# Design review of a minibinder against a DUF5615 domain-containing protein

The starting design is a helical minibinder of 88 residues that sits against a helix and nearby loops of its target, a DUF5615 domain-containing protein from Acidobacteriota.

Target sequence: MNIRFQADNDLKFGIVKAVRRREPAIAFASAQEAGLEGISDPDLLDRAASENRILVSHDRRTMLEHFRAHLAAGKSSPGVLIVSQGAPIGLVAEAIVYIWSLADPQELRNQAYYLPSLSRHVFAR

Starting binder: QLSVKEVTKELRQAFEDAKKESKGDKKKIRQAMRQAIKELAKKNSTLGKIRKALGGDSDSPLIHILLIFKASEDEDELERAYREFLRQ

Binder helix 4 lays Leu62, Ile65, Leu66 and Phe69 over a hydrophobic patch that includes target Ala95, Tyr98, Ile99, Leu102 and Leu118. From helix 1, Phe15 also meets target Tyr98, and Arg12 pairs with target Glu94. Helix 2 reaches target Trp100 and Leu102, while the binder's terminal Gln88 touches target Ser119 and Arg120.

All structures and effects on binding here are computed estimates, presumably reasonable but not measured. Replacements are always in the binder, and each trial is made on and compared with the baseline, the best design so far.

1. Arg12Glu/Arg30Met replaces the arginine that forms a salt bridge with target Glu94 and the one that rests on target Leu102 and hydrogen-bonds to its backbone. Predicted affinity falls sharply, and the baseline stays. No reliable pose emerges. Glutamate may repel Glu94, and a methionine side chain cannot donate the hydrogen bond, so either could be responsible.

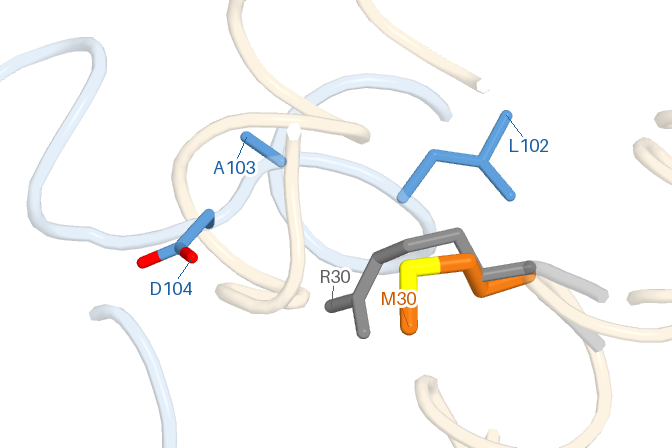
Arg30Met, laid onto the baseline pose near target Leu102, Ala103 and Asp104, with the old side chain gray, the new one orange and target residues blue. The close-ups each come from a single predicted structure, whose polar contacts are dashed; the description keeps to bonds found in a majority of the models.

2. In Ile63Tyr/Ile65Leu, the first isoleucine only grazes target Leu118, while the second lies against target Tyr98. Predicted affinity is about unchanged, and the pair is not kept. The binder shifts, neither new residue holds a steady contact, and binder Leu62 leaves target Tyr98, Ile99 and Leu102. The contacts do not explain why these losses cost so little.

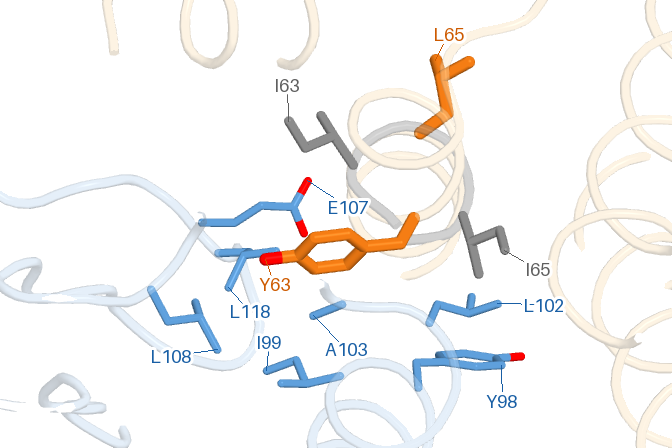
Ile63Tyr/Ile65Leu with target residues including Tyr98, Ile99, Leu102 and Leu118.

3. Leu62Phe/Ile65Leu enlarges a leucine seated among target Tyr98, Ile99, Leu102, Ala103 and Leu118, and again alters the isoleucine on Tyr98. Predicted binding holds level, so the baseline stands. Phe62 lies against target Ala103, Glu107, Leu108 and Tyr113, while Leu65 covers Tyr98, Ile99 and Leu118. The hydrophobic contact appears to be redistributed without net gain.

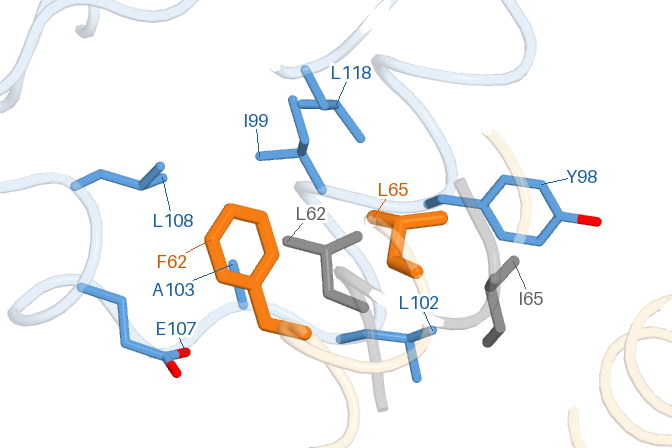
Leu62Phe/Ile65Leu with target Tyr98, Ile99, Glu107, Leu108 and their neighbors.

4. Phe15Glu/Ile29Lys puts charges where phenylalanine meets target Tyr98 and Ser101 and isoleucine meets target Leu102. The pair is predicted to diminish binding and is dropped. The variant cannot be placed with confidence. A likely cause is that charged groups give up water at a cost that this largely nonpolar surface cannot repay.

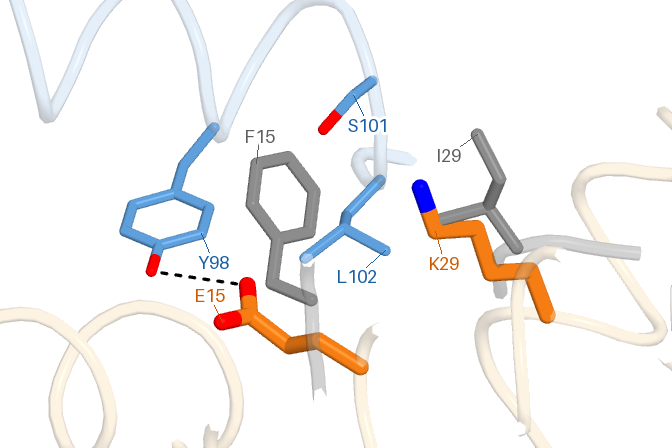
Phe15Glu/Ile29Lys beside target Tyr98, Ser101 and Leu102.

5. Lys26Glu/Ile29Val reverses the charge of a lysine bonded to the backbone of target Trp100 and shortens the isoleucine on target Leu102. Predicted affinity falls, and neither replacement is kept. Val29 still reaches Leu102, but Glu26 only brushes target Met1, Asn2, Trp100 and Ser101, and binder Leu62 loses Tyr98 and Leu102. Glutamate cannot donate a hydrogen bond to a backbone carbonyl, which may account for part of the loss.

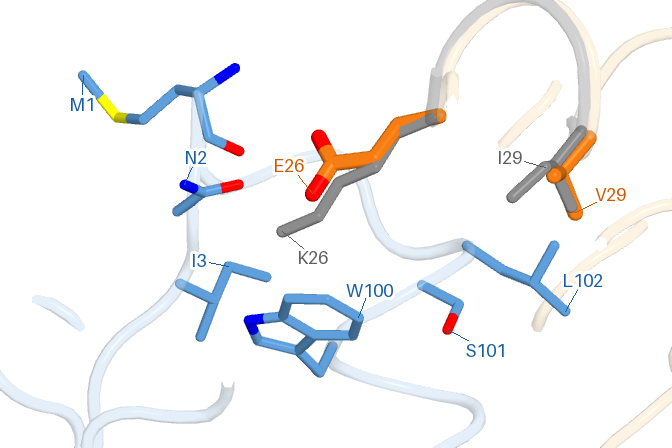
Lys26Glu/Ile29Val with target Met1 to Ile3 and Trp100 to Leu102.

6. Met33Ile/Ser60Asn changes a methionine at the fringe of target Leu102 and a serine hydrogen-bonded to target Glu107. There is little change in predicted affinity, and the baseline remains. Ile33 stays marginal, Asn60 only skims Glu107, and binder Leu62 and Gln88 shed some contacts. The serine's hydrogen bond therefore seems dispensable.

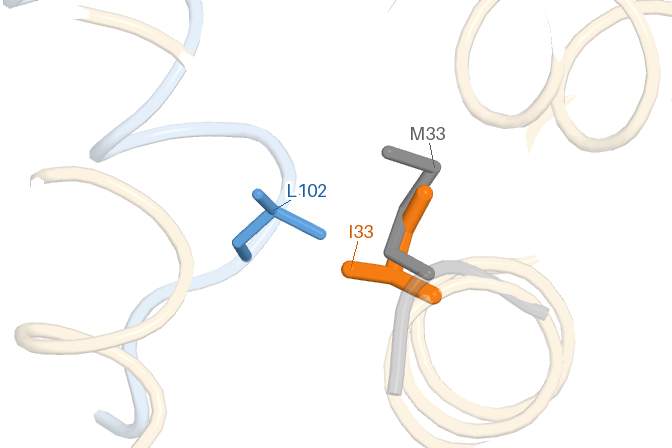
Met33Ile next to target Leu102.

7. Arg30Tyr/Ile65Val exchanges the arginine bonded to the backbone of target Leu102 and trims the isoleucine on target Tyr98. A steep fall in predicted affinity rules the pair out. No dependable pose is available. Other replacements at position 65 are tolerated in trials 2 and 3, so suspicion rests on the loss of Arg30, although it is not tested alone.

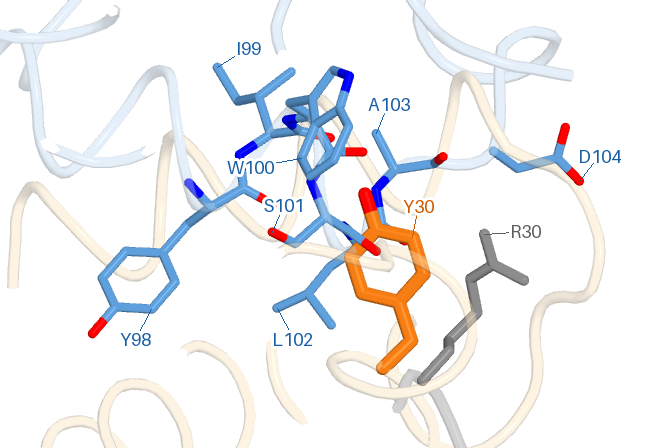
Arg30Tyr laid onto the baseline pose, with target Tyr98 through Asp104.

8. Ile65Ala/Leu66Phe shrinks the residue on target Tyr98 and enlarges the one on target Ala95 and Leu118. Predicted affinity stays much the same, and the baseline is retained. In a shifted pose, Ala65 meets target Tyr98 and Leu102, Phe66 keeps Leu118, and binder Pro61 gains Leu102 and Ala103 as Leu62 gives up part of its seat. Helix 4 seems to have several comparable ways to lie on this patch.

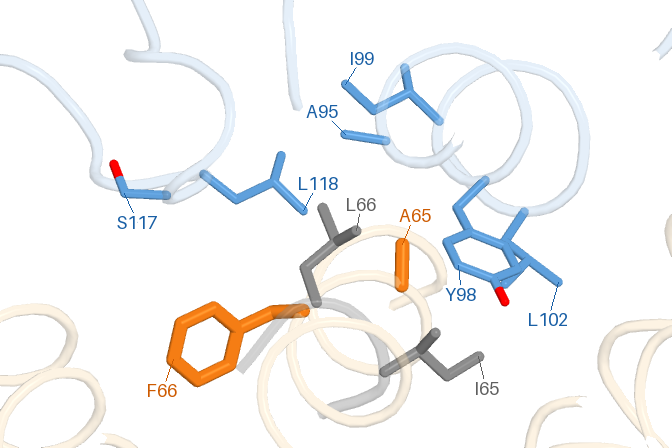
Ile65Ala/Leu66Phe with target residues including Ala95, Tyr98, Leu102 and Leu118.

9. Lys26Glu/Ile63Val removes the lysine bonded to the backbone of target Trp100 and shortens an isoleucine that lightly touches target Leu118. Together they are predicted to diminish binding greatly, and both are discarded. The variant has no trustworthy pose. Glu26 is shared with trial 5 and is a plausible cause, but there are no contacts to explain the larger drop here.

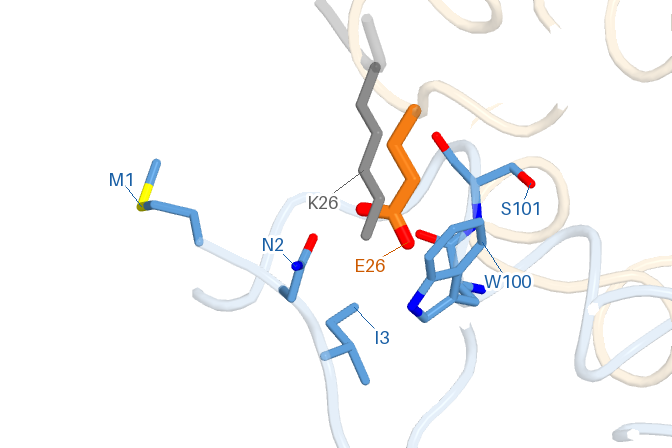
Lys26Glu laid onto the baseline pose, near target Met1 to Ile3, Trp100 and Ser101.

10. Lys70Val/Ser72Ala replaces a lysine lying against target Ser117 and a loop serine with no lasting target contact. Predicted affinity rises sharply, and this variant becomes the baseline. The pose shifts, bringing Val70 against target Glu94, while Ala72 stays off the interface. Binder Ile63 takes over from Leu62 in the hydrophobic patch, and Leu66 now rests on target Tyr98. The gain probably comes from this reseating of helix 4, though the effects of the two replacements cannot be separated.

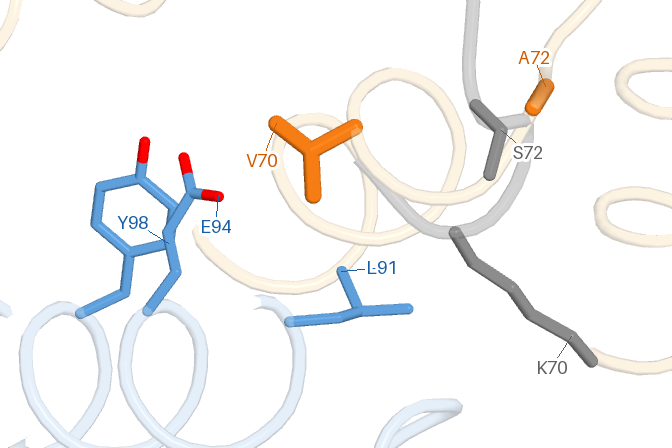
Lys70Val/Ser72Ala with target Leu91, Glu94 and Tyr98, the old binder laid onto the new pose.

11. Ile63Leu/Leu66Lys alters the isoleucine now nestled among target Tyr98, Ile99, Leu102, Ala103 and Leu118, and the leucine on Tyr98. Predicted affinity falls far below that of the baseline, which stays. The binder moves, leaving Leu63 without steady contact and Lys66 at the edge of target Ser117 to Ser119. A charge at position 66 may push the helix out of its seat, and the altered branching at 63 could contribute.

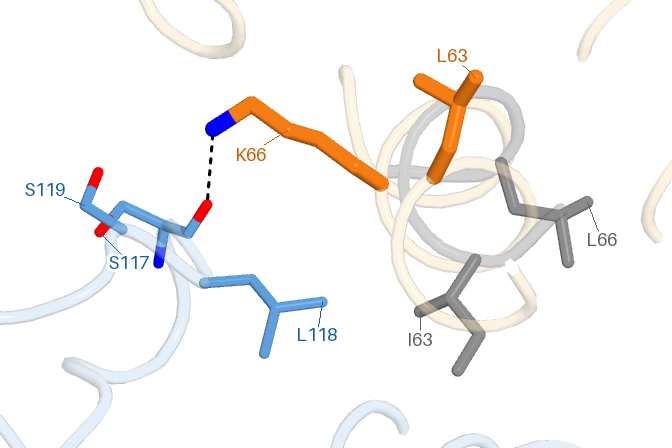
Ile63Leu/Leu66Lys with target Ser117, Leu118 and Ser119, the old binder laid onto the new pose.

12. Phe15Leu/Met33Leu replaces a ring spanning target Val97, Tyr98, Ser101 and Leu102, along with the methionine that just reaches Leu102. The combination is predicted to diminish binding and is set aside. Leu15 retains only Tyr98 and Leu102, and Leu33 settles on Leu102 as binder Ile29 loses it. Leucine is probably too small to cover the target helix as the ring does.

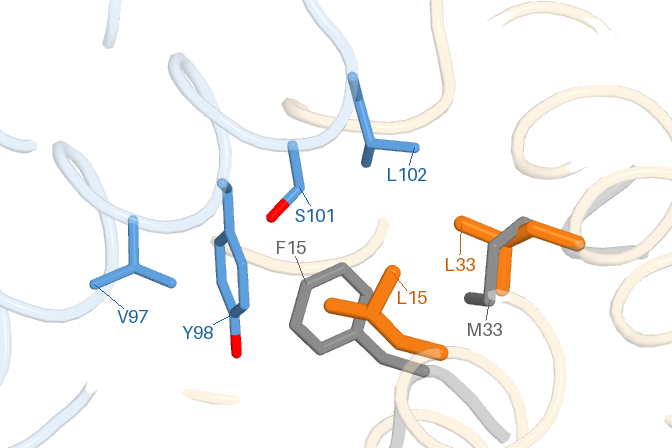
Phe15Leu/Met33Leu with target Val97, Tyr98, Ser101 and Leu102.

13. Leu66Arg/Val70Leu lengthens the side chains resting on target Tyr98 and Glu94, respectively. The result is a large fall in predicted affinity, and the baseline holds. The pose changes, with Arg66 on target Leu118, Leu70 lacking a steady partner, and binder Ile63 pulled off target Ile99 and Leu102. As in trial 11, a positive charge at 66 seems to suit this seating poorly.

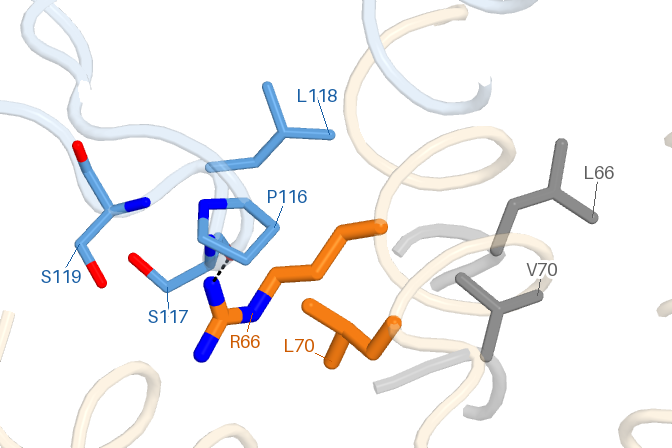
Leu66Arg/Val70Leu with target Pro116 through Ser119, the old binder laid onto the new pose.

14. Leu66Tyr/Gln88Val changes the leucine on target Tyr98 and the glutamine that touches target Ser119 and bonds to the backbone of Arg120. Predicted affinity falls steeply, so neither is adopted. Tyr66 finds no stable contact, and Val88 leans on Arg120 without the hydrogen bond. Binder Phe15 also loses target Val97, and Ile63 loses target Ile99. Tyrosine may be too bulky here, though the terminal change could matter too.

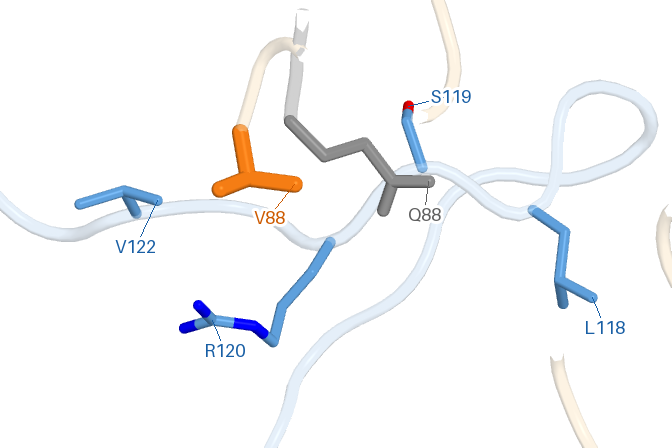
Gln88Val near target Leu118, Ser119, Arg120 and Val122.

15. Arg30Ala/Leu66Lys truncates an arginine that only grazes target Leu102 in this baseline and replaces the leucine on target Tyr98. This is predicted to diminish binding severely and is not carried forward. Ala30 remains marginal, Lys66 ends up skimming target Ser117 to Ser119, and binder Ile63 loses target Ile99, Leu102 and Ala103. The displacement resembles trials 11 and 13, which points toward the charge at 66 without clearing Ala30.

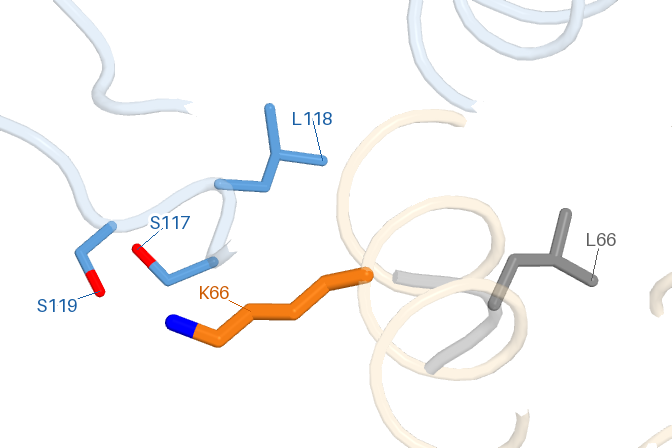
Leu66Lys with target Ser117, Leu118 and Ser119, the old binder laid onto the new pose.

16. Phe15Ala/Gln88Asn removes the ring over target Val97, Tyr98, Ser101 and Leu102 and shortens the glutamine at target Ser119 and Arg120. Predicted affinity falls, leaving the baseline in place. Ala15 reaches only Tyr98, and Asn88 makes only glancing contact with target Arg120 and Val122. New contacts from binder Met33 and Leu67 apparently fail to make up for the lost coverage.

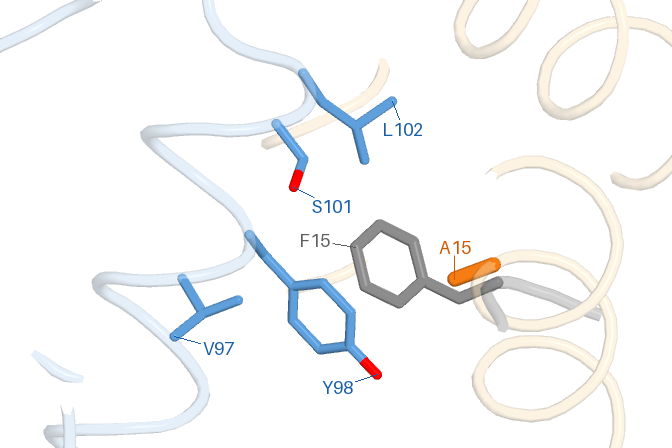
Phe15Ala with target Val97, Tyr98, Ser101 and Leu102.

17. Asp59Ser/Ala71Ile alters both ends of helix 4, where the aspartate has no regular target contact and the alanine just brushes target Leu91. The pair is predicted to boost binding and joins the baseline. Ser59 touches target Ala103 and hydrogen-bonds to the backbone of Asp104 and to Glu107, while Ile71 reaches target Pro116 and Ser117. Binder Ile63 loses target Ile99. Removing a negative charge near two acidic target residues plausibly helps, as may the added nonpolar contact at the far end.

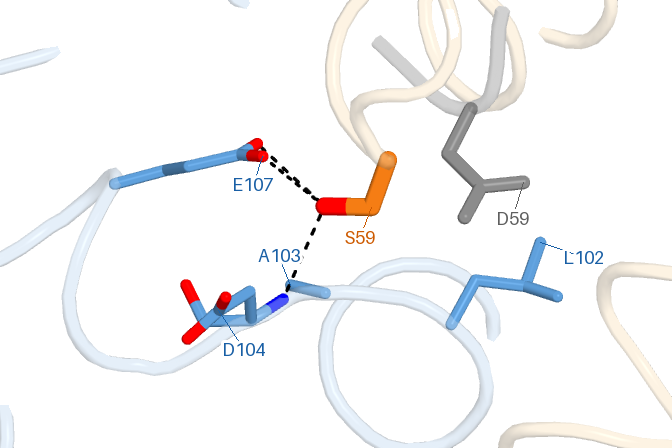
Asp59Ser with target Leu102, Ala103, Asp104 and Glu107, the old binder laid onto the new pose.

18. Ser60Leu/Leu66Ile replaces a serine that bonds to target Glu107 through its own backbone, and the leucine on target Tyr98. Predicted affinity rises, and both replacements enter the baseline. Leu60 keeps the backbone bond and lays its side chain on target Glu107, Leu108 and Tyr113. Ile66 stays on Tyr98, which binder Ile63 also engages. The extra surface buried by Leu60 is a likely reason, though Ile66 may share the credit.

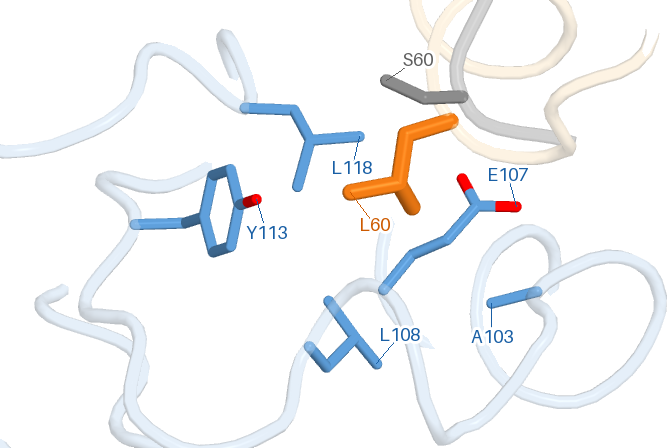
Ser60Leu with target Ala103, Glu107, Leu108, Tyr113 and Leu118.

19. Leu62Asn/Leu67Pro changes one leucine now at the margin of target Leu102 and another seated on target Ala95, Tyr98 and Leu118. Predicted affinity falls heavily, and the baseline is kept. Asn62 has no persistent contact, Pro67 touches only target Ser117 and Leu118, and binder Ser59 loses its hold on target Ala103 and Asp104. Proline lacks the backbone hydrogen that a helix relies on, so it probably distorts helix 4 as well as covering less of the patch.

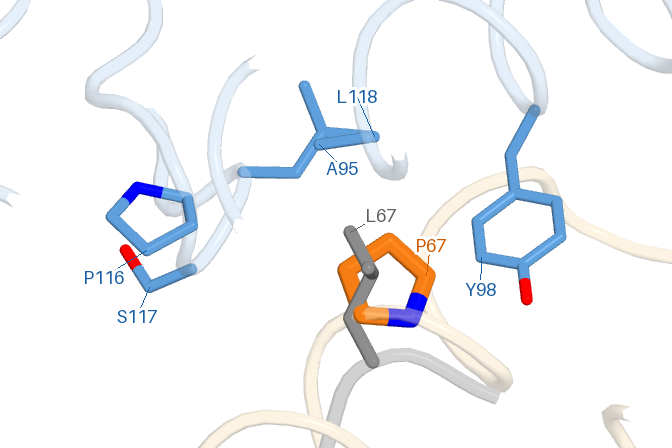
Leu67Pro with target Ala95, Tyr98, Pro116, Ser117 and Leu118.

The best design overall is that of trial 18. It carries Asp59Ser/Ser60Leu/Leu66Ile/Lys70Val/Ala71Ile/Ser72Ala, has a confidently modelled interface, and is predicted to bind far better than the starting design.

Final binder: QLSVKEVTKELRQAFEDAKKESKGDKKKIRQAMRQAIKELAKKNSTLGKIRKALGGDSSLPLIHIILIFVIAEDEDELERAYREFLRQ

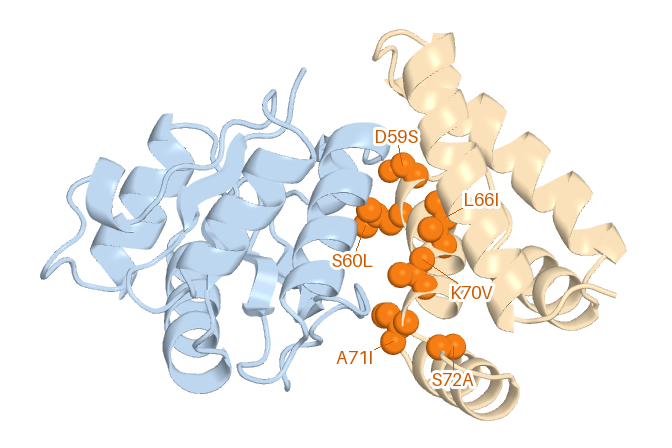
The whole final complex, with the target pale blue, the binder pale orange and side chains that differ from the start as orange spheres.

The predictions favor a binder that covers the patch around target Tyr98, Leu102 and Leu118 with aliphatic side chains. Binder Ile63 sits at its center, with Leu67 alongside and isoleucine or leucine at 66 against Tyr98. At one end of that helix they favor a small, neutral hydrogen-bonding residue at 59, facing target Asp104 and Glu107, and leucine at 60, reaching target Leu108 and Tyr113. At the other end, nonpolar Val70 and Ile71 meet target Glu94 and Pro116.

Around this core, they favor an aromatic ring at binder position 15, an aliphatic residue at 29, and basic side chains on the rim. Arg12 and Lys19 pair with target Glu94 and Glu23, while Lys26 and Arg30 bond to the target backbone between Trp100 and Ala103. They disfavor lysine, arginine or tyrosine at 66, smaller or charged residues at 15, glutamate at 12 or 26, loss of Arg30, and proline at 67. Every trial changes two residues, so these preferences are inferences, best supported where different pairings agree, as at positions 15 and 66.